# Substitutions in a minibinder against restriction endonuclease subunit S

The target was a bacterial restriction endonuclease subunit S.

Target sequence: MSQFIEMFKGDNQVPLGDICNIEKGATITRNDVLPGEVPVVAGGQEPSCYHNVANREAGAITVSASGAYAGYINFWNCPIFASDCNTIISKDDEKTDQTFVYFGLRAMQKQIYGLQKGGAQPHVYGKDLQKFMFPCPSYAKQIEFSKMAKQADKFRICWLQIAIYRDVWKPSFFNTKK

Starting binder: GFEERKKKIMEELEGMSAEEAQKVISEVAFNLALEAFAKGYPPEQKKAIKEFYDELEEFLERKRAEEAAAAQ

Predicted complex (target, then binder):
Amino acid sequence: MSQFIEMFKGDNQVPLGDICNIEKGATITRNDVLPGEVPVVAGGQEPSCYHNVANREAGAITVSASGAYAGYINFWNCPIFASDCNTIISKDDEKTDQTFVYFGLRAMQKQIYGLQKGGAQPHVYGKDLQKFMFPCPSYAKQIEFSKMAKQADKFRICWLQIAIYRDVWKPSFFNTKK
Amino acid sequence: GFEERKKKIMEELEGMSAEEAQKVISEVAFNLALEAFAKGYPPEQKKAIKEFYDELEEFLERKRAEEAAAAQ
Repeated sequence: MSQFIEMFKGDNQVPLGDICNIEKGATITRNDVLPGEVPVVAGGQEPSCYHNVANREAGAITVSASGAYAGYINFWNCPIFASDCNTIISKDDEKTDQTFVYFGLRAMQKQIYGLQKGGAQPHVYGKDLQKFMFPCPSYAKQIEFSKMAKQADKFRICWLQIAIYRDVWKPSFFNTKK
Repeated sequence: GFEERKKKIMEELEGMSAEEAQKVISEVAFNLALEAFAKGYPPEQKKAIKEFYDELEEFLERKRAEEAAAAQ
């Protein structure tokens, strides 16, 4: 979002990798997936499937790594299995607020899509995320922004609620709505 | 003023499906948060924005209920 960039243009700007740990997810094959409630987060905008083991705690930011939505910014209120994505976690929550990073990256979603490489299969690489310049205002300013932005976030559909509804809504139910 | 902005936003939303409205509301709500932060809105105006978010949530719930009823 250009408004966010302009608002923080006078604040200190740092490479994202200086304030966050950016880590690629792990490979998981269909044979490795076991029944569970843990979202497997890959290149899409929604979980690719559900697994019984997490490799990231709740509060992770994910950036889709490949496909049409490479660079898609998401936030997870629950543990996840990060796969074809990079996770972004503040190095020090008392200096760099995780929620501030999420809302800032969400506001800059267009710029993150601009990091895509490759025509036929776009990819967003962790090392380009490391170098991505990000505002680093005072912690107090981060928290003030986060508190206000958090109230706006209630309009984002919770992925967990959608997943529960999918388990309840059978294909025949959807077909009768035609 | 802010009340006039709210009225205009609500009028524009009325013509949208619940799905379209939710996407617009998410963006409007987020942009209001950015504006309040960037301009240093006083506490009473931040409170008014929070109350407007409650109005937006009620609007979405009503829209979804209307669409569900119309689909039967």

All structures and outcomes here were predicted by computer, not measured.

## 1. I25L+S26D+E27I+L60W

In the starting binder, the first baseline, Ile25 and Ser26 of helix 2 and Leu60 of helix 3 rested against target Phe155. Ser26 also hydrogen-bonded to target Arg106, and Glu27 grazed target Met1.

The mutant was predicted to bind more loosely than the baseline and was dropped. It could not be placed reliably on the target. Changing several neighbours of Phe155 at once may have spoiled the fit around that ring.

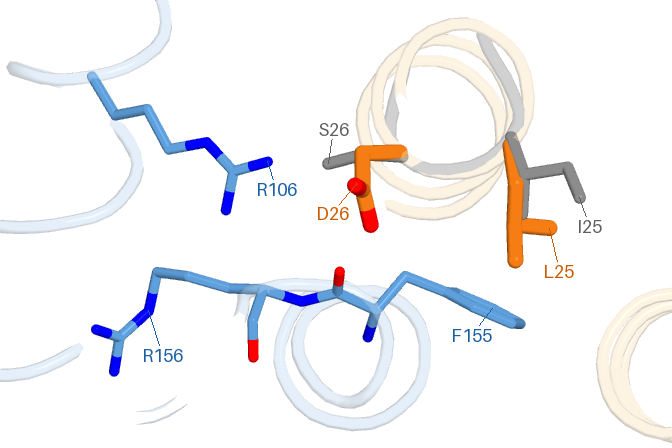
S26D and I25L, overlaid on the earlier pose near target Arg106, Phe155 and Arg156, with old side chains gray, new ones orange and target residues blue. Dashes in these pictures mark polar contacts in a single prediction; the text follows the consensus of the predictions, so the two can differ.

## 2. V24A+A33V

Both positions lay in binder helix 2. Val24 had no lasting target contact, and Ala33 touched target Met148.

The change was predicted to help binding, and the mutant became the baseline. Val33 reached target Phe145 and Ala149 as well as Met148, although binder Phe37 lost target Phe8. Ala24 stayed out of the interface. Valine's extra methyl groups plausibly filled a hydrophobic hollow, but neither substitution was tested alone.

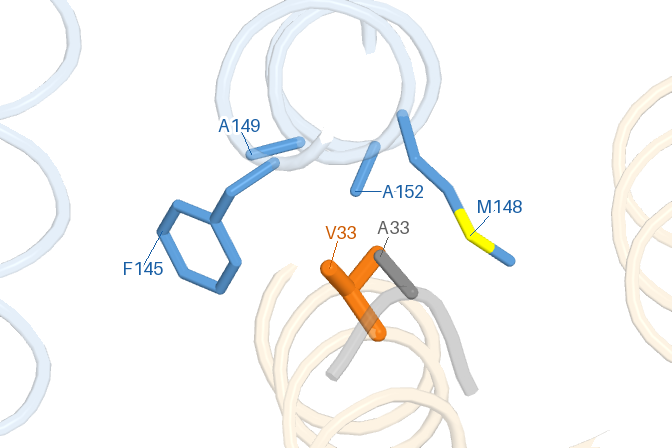
A33V beside target Phe145, Met148, Ala149 and Ala152.

## 3. V33Y

Binder Val33 sat against target Phe145, Met148 and Ala149.

With V33Y, predicted affinity fell sharply, so valine stayed. No dependable bound arrangement emerged. The hollow that accepted alanine and valine was probably too shallow for a tyrosine ring, and offered little to its polar hydroxyl.

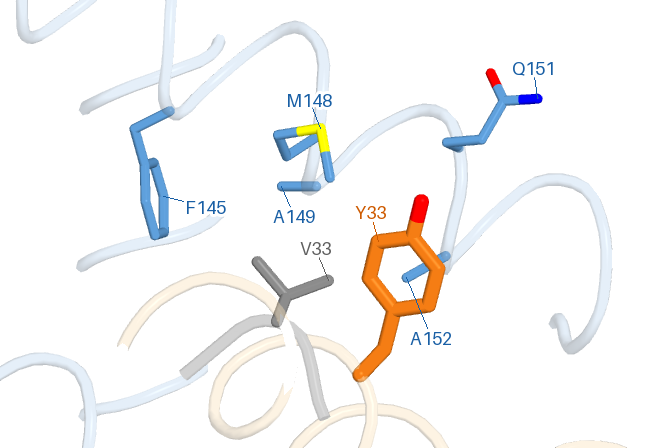
V33Y with target Phe145, Met148, Ala149, Gln151 and Ala152.

## 4. F37L

One helical turn further along, binder Phe37 lay against target Glu144, Phe145 and Met148.

This mutant was expected to bind far more loosely and was discarded. Its position on the target was uncertain. Since leucine is also hydrophobic, the site seemed to need something more, perhaps a broad, flat ring to set against target Phe145.

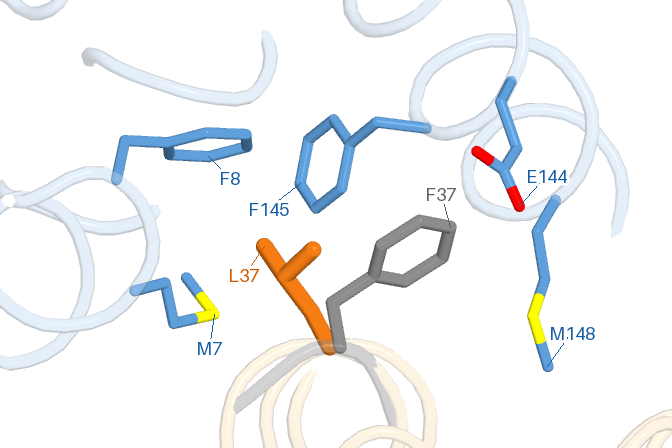
F37L, overlaid on the earlier pose near target Met7, Phe8, Glu144, Phe145 and Met148.

## 5. K23P+I25T+F30Y+L56A

Binder Lys23 touched target Ile157, while Ile25 and Leu56 met target Phe155. Binder Phe30 lay across target Phe103, Arg106 and Ala107.

In the prediction the change hurt binding badly, and the baseline stood. No trustworthy pose was found. Proline can disrupt a helix, threonine and alanine offer Phe155 less hydrophobic surface, and tyrosine adds a hydroxyl that needs a partner. Any of these could have contributed.

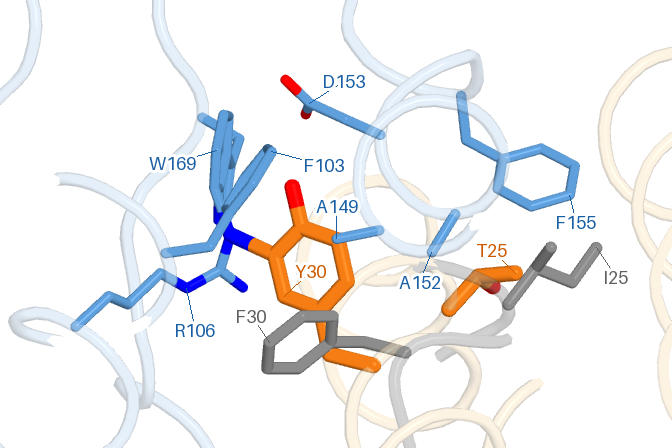
F30Y and I25T with target Phe103, Arg106, Ala149, Ala152, Asp153, Phe155 and Trp169.

## 6. Y53F

Tyr53, in binder helix 3, pressed against target Gln151, Ala152 and Phe155.

As a result of Y53F, computed affinity rose greatly, and the mutant became the baseline. Phe53 kept the same partners. Elsewhere, binder Ser26 lost its hydrogen bond to target Arg106 and gained contact with Arg156, while binder Arg64 reached target Trp159. Only a hydroxyl had been removed, which suggested that it had been poorly accommodated. Burying a polar group costs energy unless new hydrogen bonds replace those it made with water.

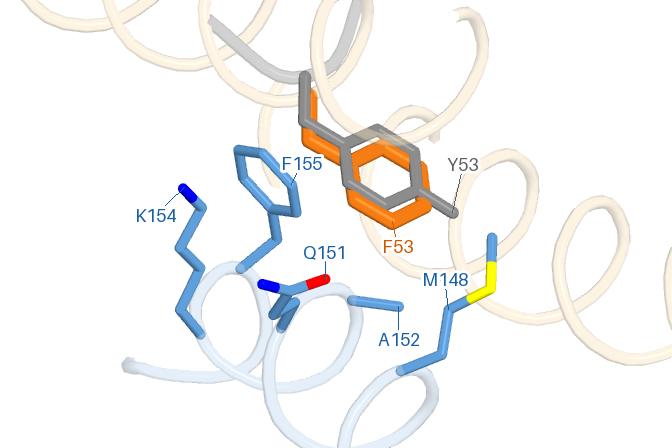
Y53F among target Met148, Gln151, Ala152, Lys154 and Phe155.

## 7. Q22W+L34V+K50L+R64Y

In binder helix 2, Gln22 hydrogen-bonded to the target backbone at Phe155 and Ile157, and Leu34 touched target Ala107 and Phe145. In helix 3, Lys50 met target Met148 and Gln151, and Arg64 met target Trp159.

The mutant was predicted to bind more tightly, and all four substitutions were carried forward. Trp22 kept the backbone bond to Phe155 and nestled among target Phe155, Cys158, Trp159, Ile162 and Phe174. Val34 retained only Ala107, Leu50 kept the lysine's partners, Tyr64 lay against target Trp169, and binder Phe37 regained target Phe8 while losing Met7.

Tryptophan can both donate a hydrogen bond and cover a wide hydrophobic patch. That offered an explanation, although its share of the gain was not isolated.

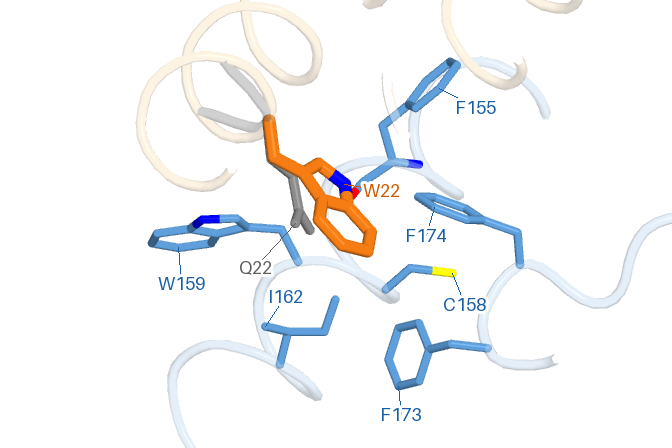
Q22W, with the old binder overlaid on the new pose, near target Phe155, Cys158, Trp159, Ile162, Phe173 and Phe174.

## 8. I25F+F37D

Binder Ile25 touched target Phe155, and binder Phe37 covered target Phe8, Glu144, Phe145 and Met148.

The change was modelled as very harmful to binding and was not kept. The complex could not be predicted with confidence. Aspartate removed the ring, as F37L had, and would have put a negative charge near target Glu144. This may have been enough, though Phe25 could also have crowded the interface.

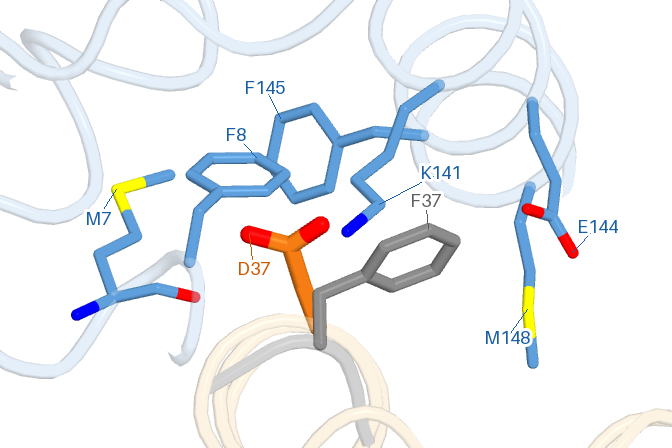
F37D, overlaid on the earlier pose near target Met7, Phe8, Lys141, Glu144, Phe145 and Met148.

## 9. L56P+E61Y

In binder helix 3, Leu56 rested on target Phe155, and Glu61 just brushed target Trp169.

With these substitutions, predicted affinity decreased, and the baseline remained. Pro56 still touched Phe155, while Tyr61 only skimmed target Cys158 and Ile162. Binder Glu19 and Tyr64 picked up target Trp159 and Ile162, respectively, but Trp22 lost its backbone hydrogen bond and Val34 lost target Ala107. Proline lacks the amide hydrogen a helix needs, so it may have distorted the binder.

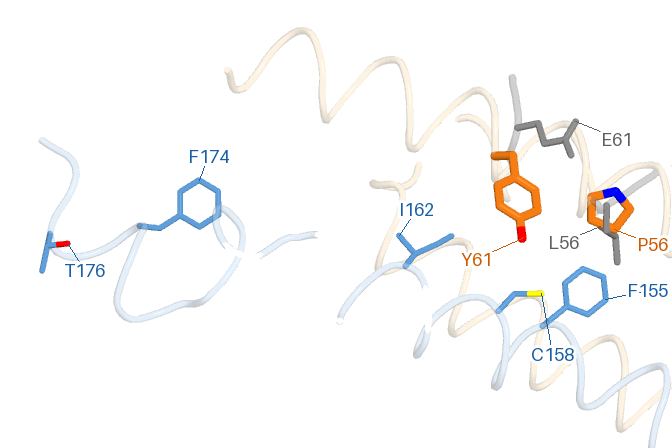
E61Y and L56P with target Phe155, Cys158, Ile162, Phe174 and Thr176.

## 10. L50V

Binder Leu50 lay against target Met148 and Gln151.

The mutant was expected to be about on par with the baseline, and leucine was retained. Val50 kept Met148 but no longer reached Gln151, suggesting that this contact added little.

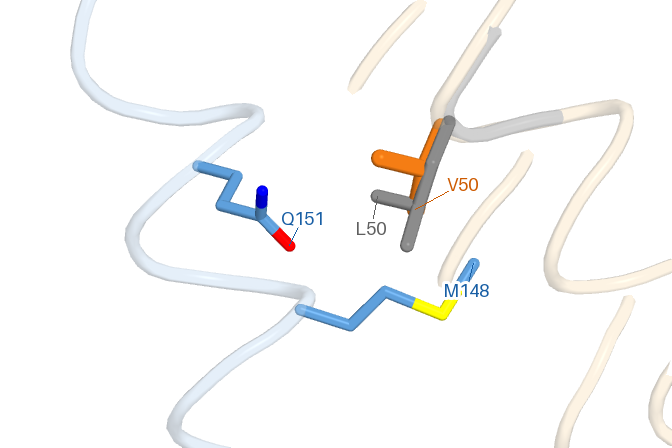
L50V beside target Met148 and Gln151.

## 11. E19H+I25E

In binder helix 2, Glu19 grazed target Trp159, and Ile25 leaned on target Phe155.

The change was predicted to hurt binding severely and was set aside. His19 found no stable partner, and Glu25 made only glancing contact with Phe155. Trading hydrophobic packing for a charge beside that ring seemed the likelier cause, since Glu19 had been marginal already.

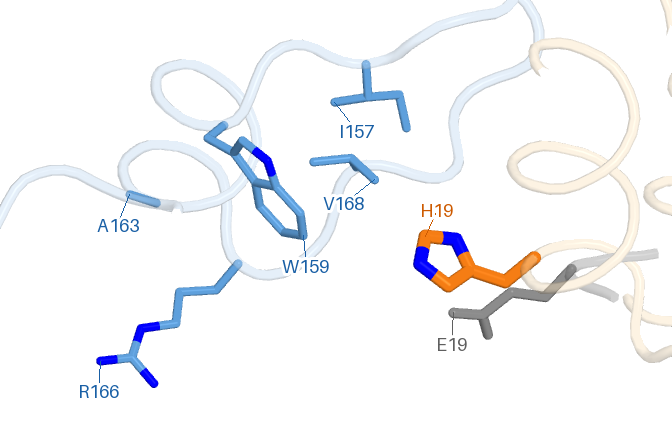
E19H near target Ile157, Trp159, Ala163, Arg166 and Val168.

## 12. W22F+S26R+F30H+K39W

Binder Trp22 occupied the patch around target Trp159 and bonded to the Phe155 backbone. Ser26 touched target Phe155 and Arg156, Phe30 covered target Phe103, Arg106 and Ala107, and Lys39 had no consistent partner.

Computed affinity dropped steeply, and the mutant was rejected. The binder shifted on the target. Phe22, unable to donate the hydrogen bond, retained only Phe155 and Cys158. His30 left its patch and bonded to target Gln3, Arg26 kept the serine's neighbours, and Trp39 remained unengaged. Weakening two aromatic anchors probably mattered, and Arg26 may also have repelled target Arg156.

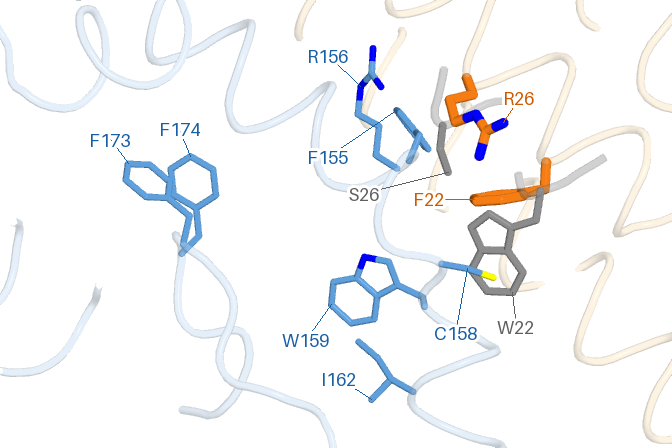
W22F and S26R with target Phe155, Arg156, Cys158, Trp159, Ile162, Phe173 and Phe174.

## 13. E19I+K46W

Binder Glu19 lay at the fringe of target Trp159. Lys46, in helix 3, formed a salt bridge with target Glu144 and rested on Met148.

The mutant was predicted to bind much more loosely, leaving the baseline unchanged. Ile19 made no lasting contact, and Trp46 kept Met148 without the salt bridge. Binder Val33, Val34 and Ile49 lost target Phe145, Ala107 and Met148, respectively. The missing charge pair and the added bulk were both plausible causes.

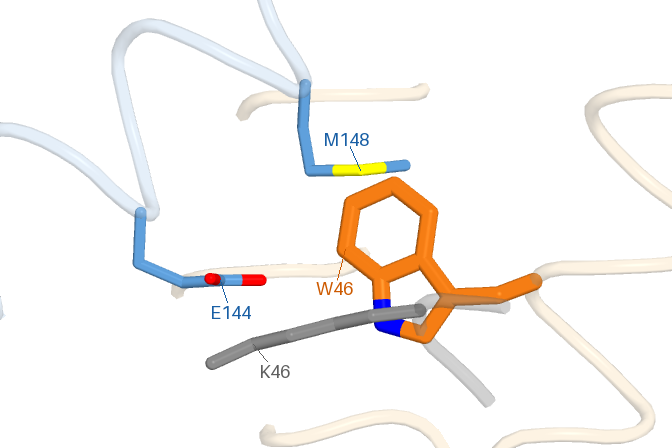
K46W beside target Glu144 and Met148.

## 14. K23R+F53V+L60T+E61Q

Binder Lys23 touched target Trp159, Phe53 met target Gln151, Ala152 and Phe155, Leu60 met target Phe155, and Glu61 brushed target Trp169.

The change greatly harmed predicted binding and was dropped. The binder moved, with Val53 keeping only Phe155, and Arg23, Thr60 and Gln61 holding no steady contacts. Binder Leu56 also left Phe155. Thinner packing around that ring probably outweighed a salt bridge gained between binder Asp54 and target Lys154.

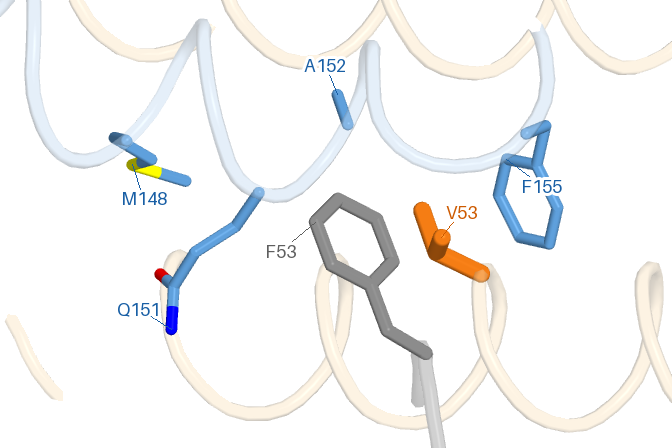
F53V with target Met148, Gln151, Ala152 and Phe155.

## 15. S26A+F30Y

Binder Ser26 sat against target Phe155 and Arg156, and binder Phe30 against target Phe103, Arg106 and Ala107.

As a result of the pair, modelled affinity decreased markedly, and neither was kept. Ala26 preserved the serine's contacts, whereas Tyr30 only grazed target Gln3, Ala107 and Ala152. Binder Val34 moved from target Ala107 to Met7. This pointed to the added hydroxyl dislodging the ring, although F30Y was never tested alone.

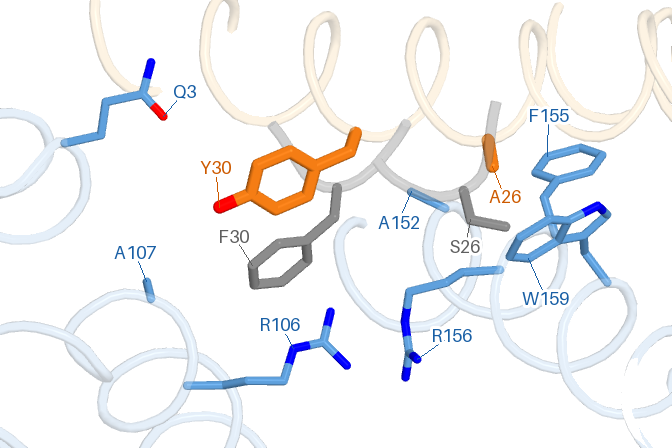
F30Y and S26A with target Gln3, Arg106, Ala107, Ala152, Phe155, Arg156 and Trp159.

## 16. S26G+F30L+K46I+E61K

Binder Ser26 touched target Phe155 and Arg156, and Phe30 covered the patch at target Phe103. Binder Lys46 paired with target Glu144 and touched Met148, while Glu61 skimmed target Trp169.

The mutant was expected to bind far more loosely and was discarded. It yielded no reliable pose. Glycine tends to destabilize helices, leucine lacks a ring, and isoleucine cannot form a salt bridge, so the blame could not be assigned.

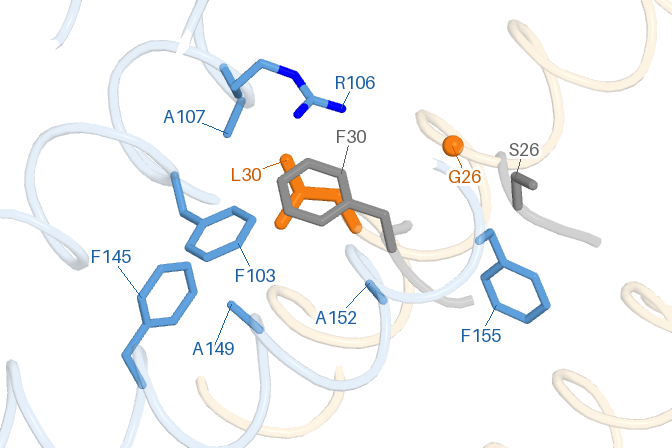
F30L and S26G with target Phe103, Arg106, Ala107, Phe145, Ala149, Ala152 and Phe155.

## 17. F53W

Binder Phe53 was seated against target Gln151, Ala152 and Phe155.

The change was predicted to hurt binding, so phenylalanine stayed. Trp53 kept those partners and added target Met148, but binder Phe37 lost target Phe8, and Val34 traded target Ala107 for Gln3. The larger ring may have nudged helix 2 out of its best fit.

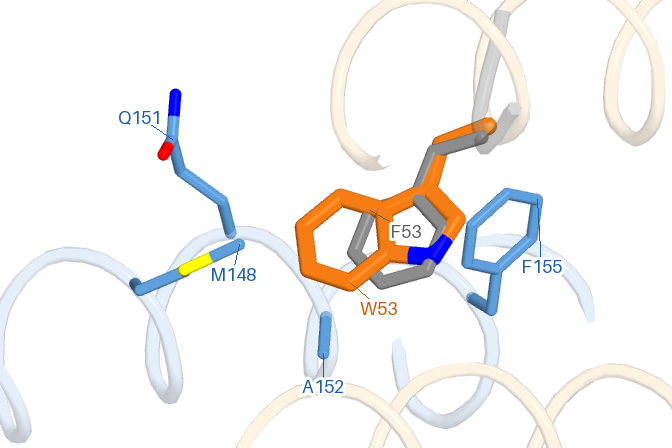
F53W with target Met148, Gln151, Ala152 and Phe155.

## What the predictions favor

The best design was mutant 7, carrying Q22W+V24A+A33V+L34V+K50L+Y53F+R64Y. Its complex was modelled confidently, and its predicted binding was far better than the starting binder's.

Final binder: GFEERKKKIMEELEGMSAEEAWKAISEVAFNLVVEAFAKGYPPEQKKAILEFFDELEEFLERKYAEEAAAAQ

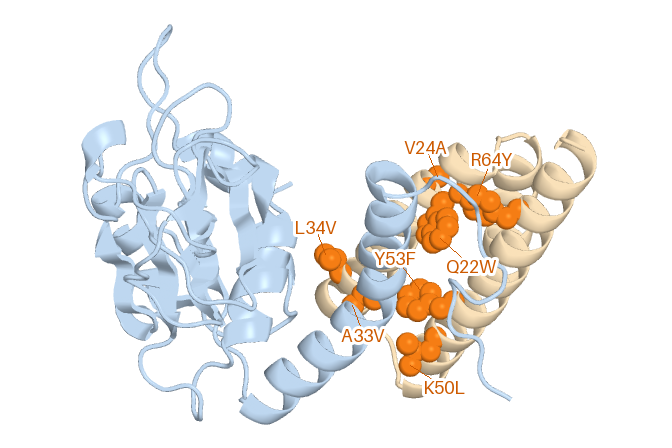
The final complex, with the target pale blue, the binder pale orange and side chains that differ from the start as orange spheres.

The predictions favored binder helices 2 and 3 laying closely fitted hydrophobic side chains along the target helix bearing Phe145, Met148, Ala152 and Phe155. Single substitutions gave the firmest evidence. Binder position 53 preferred phenylalanine to tyrosine or tryptophan, position 37 preferred phenylalanine to leucine, and position 33 suited compact valine rather than tyrosine. Position 50 accepted leucine or valine.

Combined substitutions gave more tentative support to binder Trp22 for the patch at target Trp159 and the nearby backbone, Phe30 against target Phe103 and Ala107, and a positive Lys46 opposite target Glu144. They also favored keeping the binder's hydrophobic Ile25, Leu56 and Leu60 around target Phe155.

The predictions argued against hydroxyls on the rings at binder positions 30 and 53, negative charges at 25 and 37, proline within the helices, and side chains larger than their sites could hold.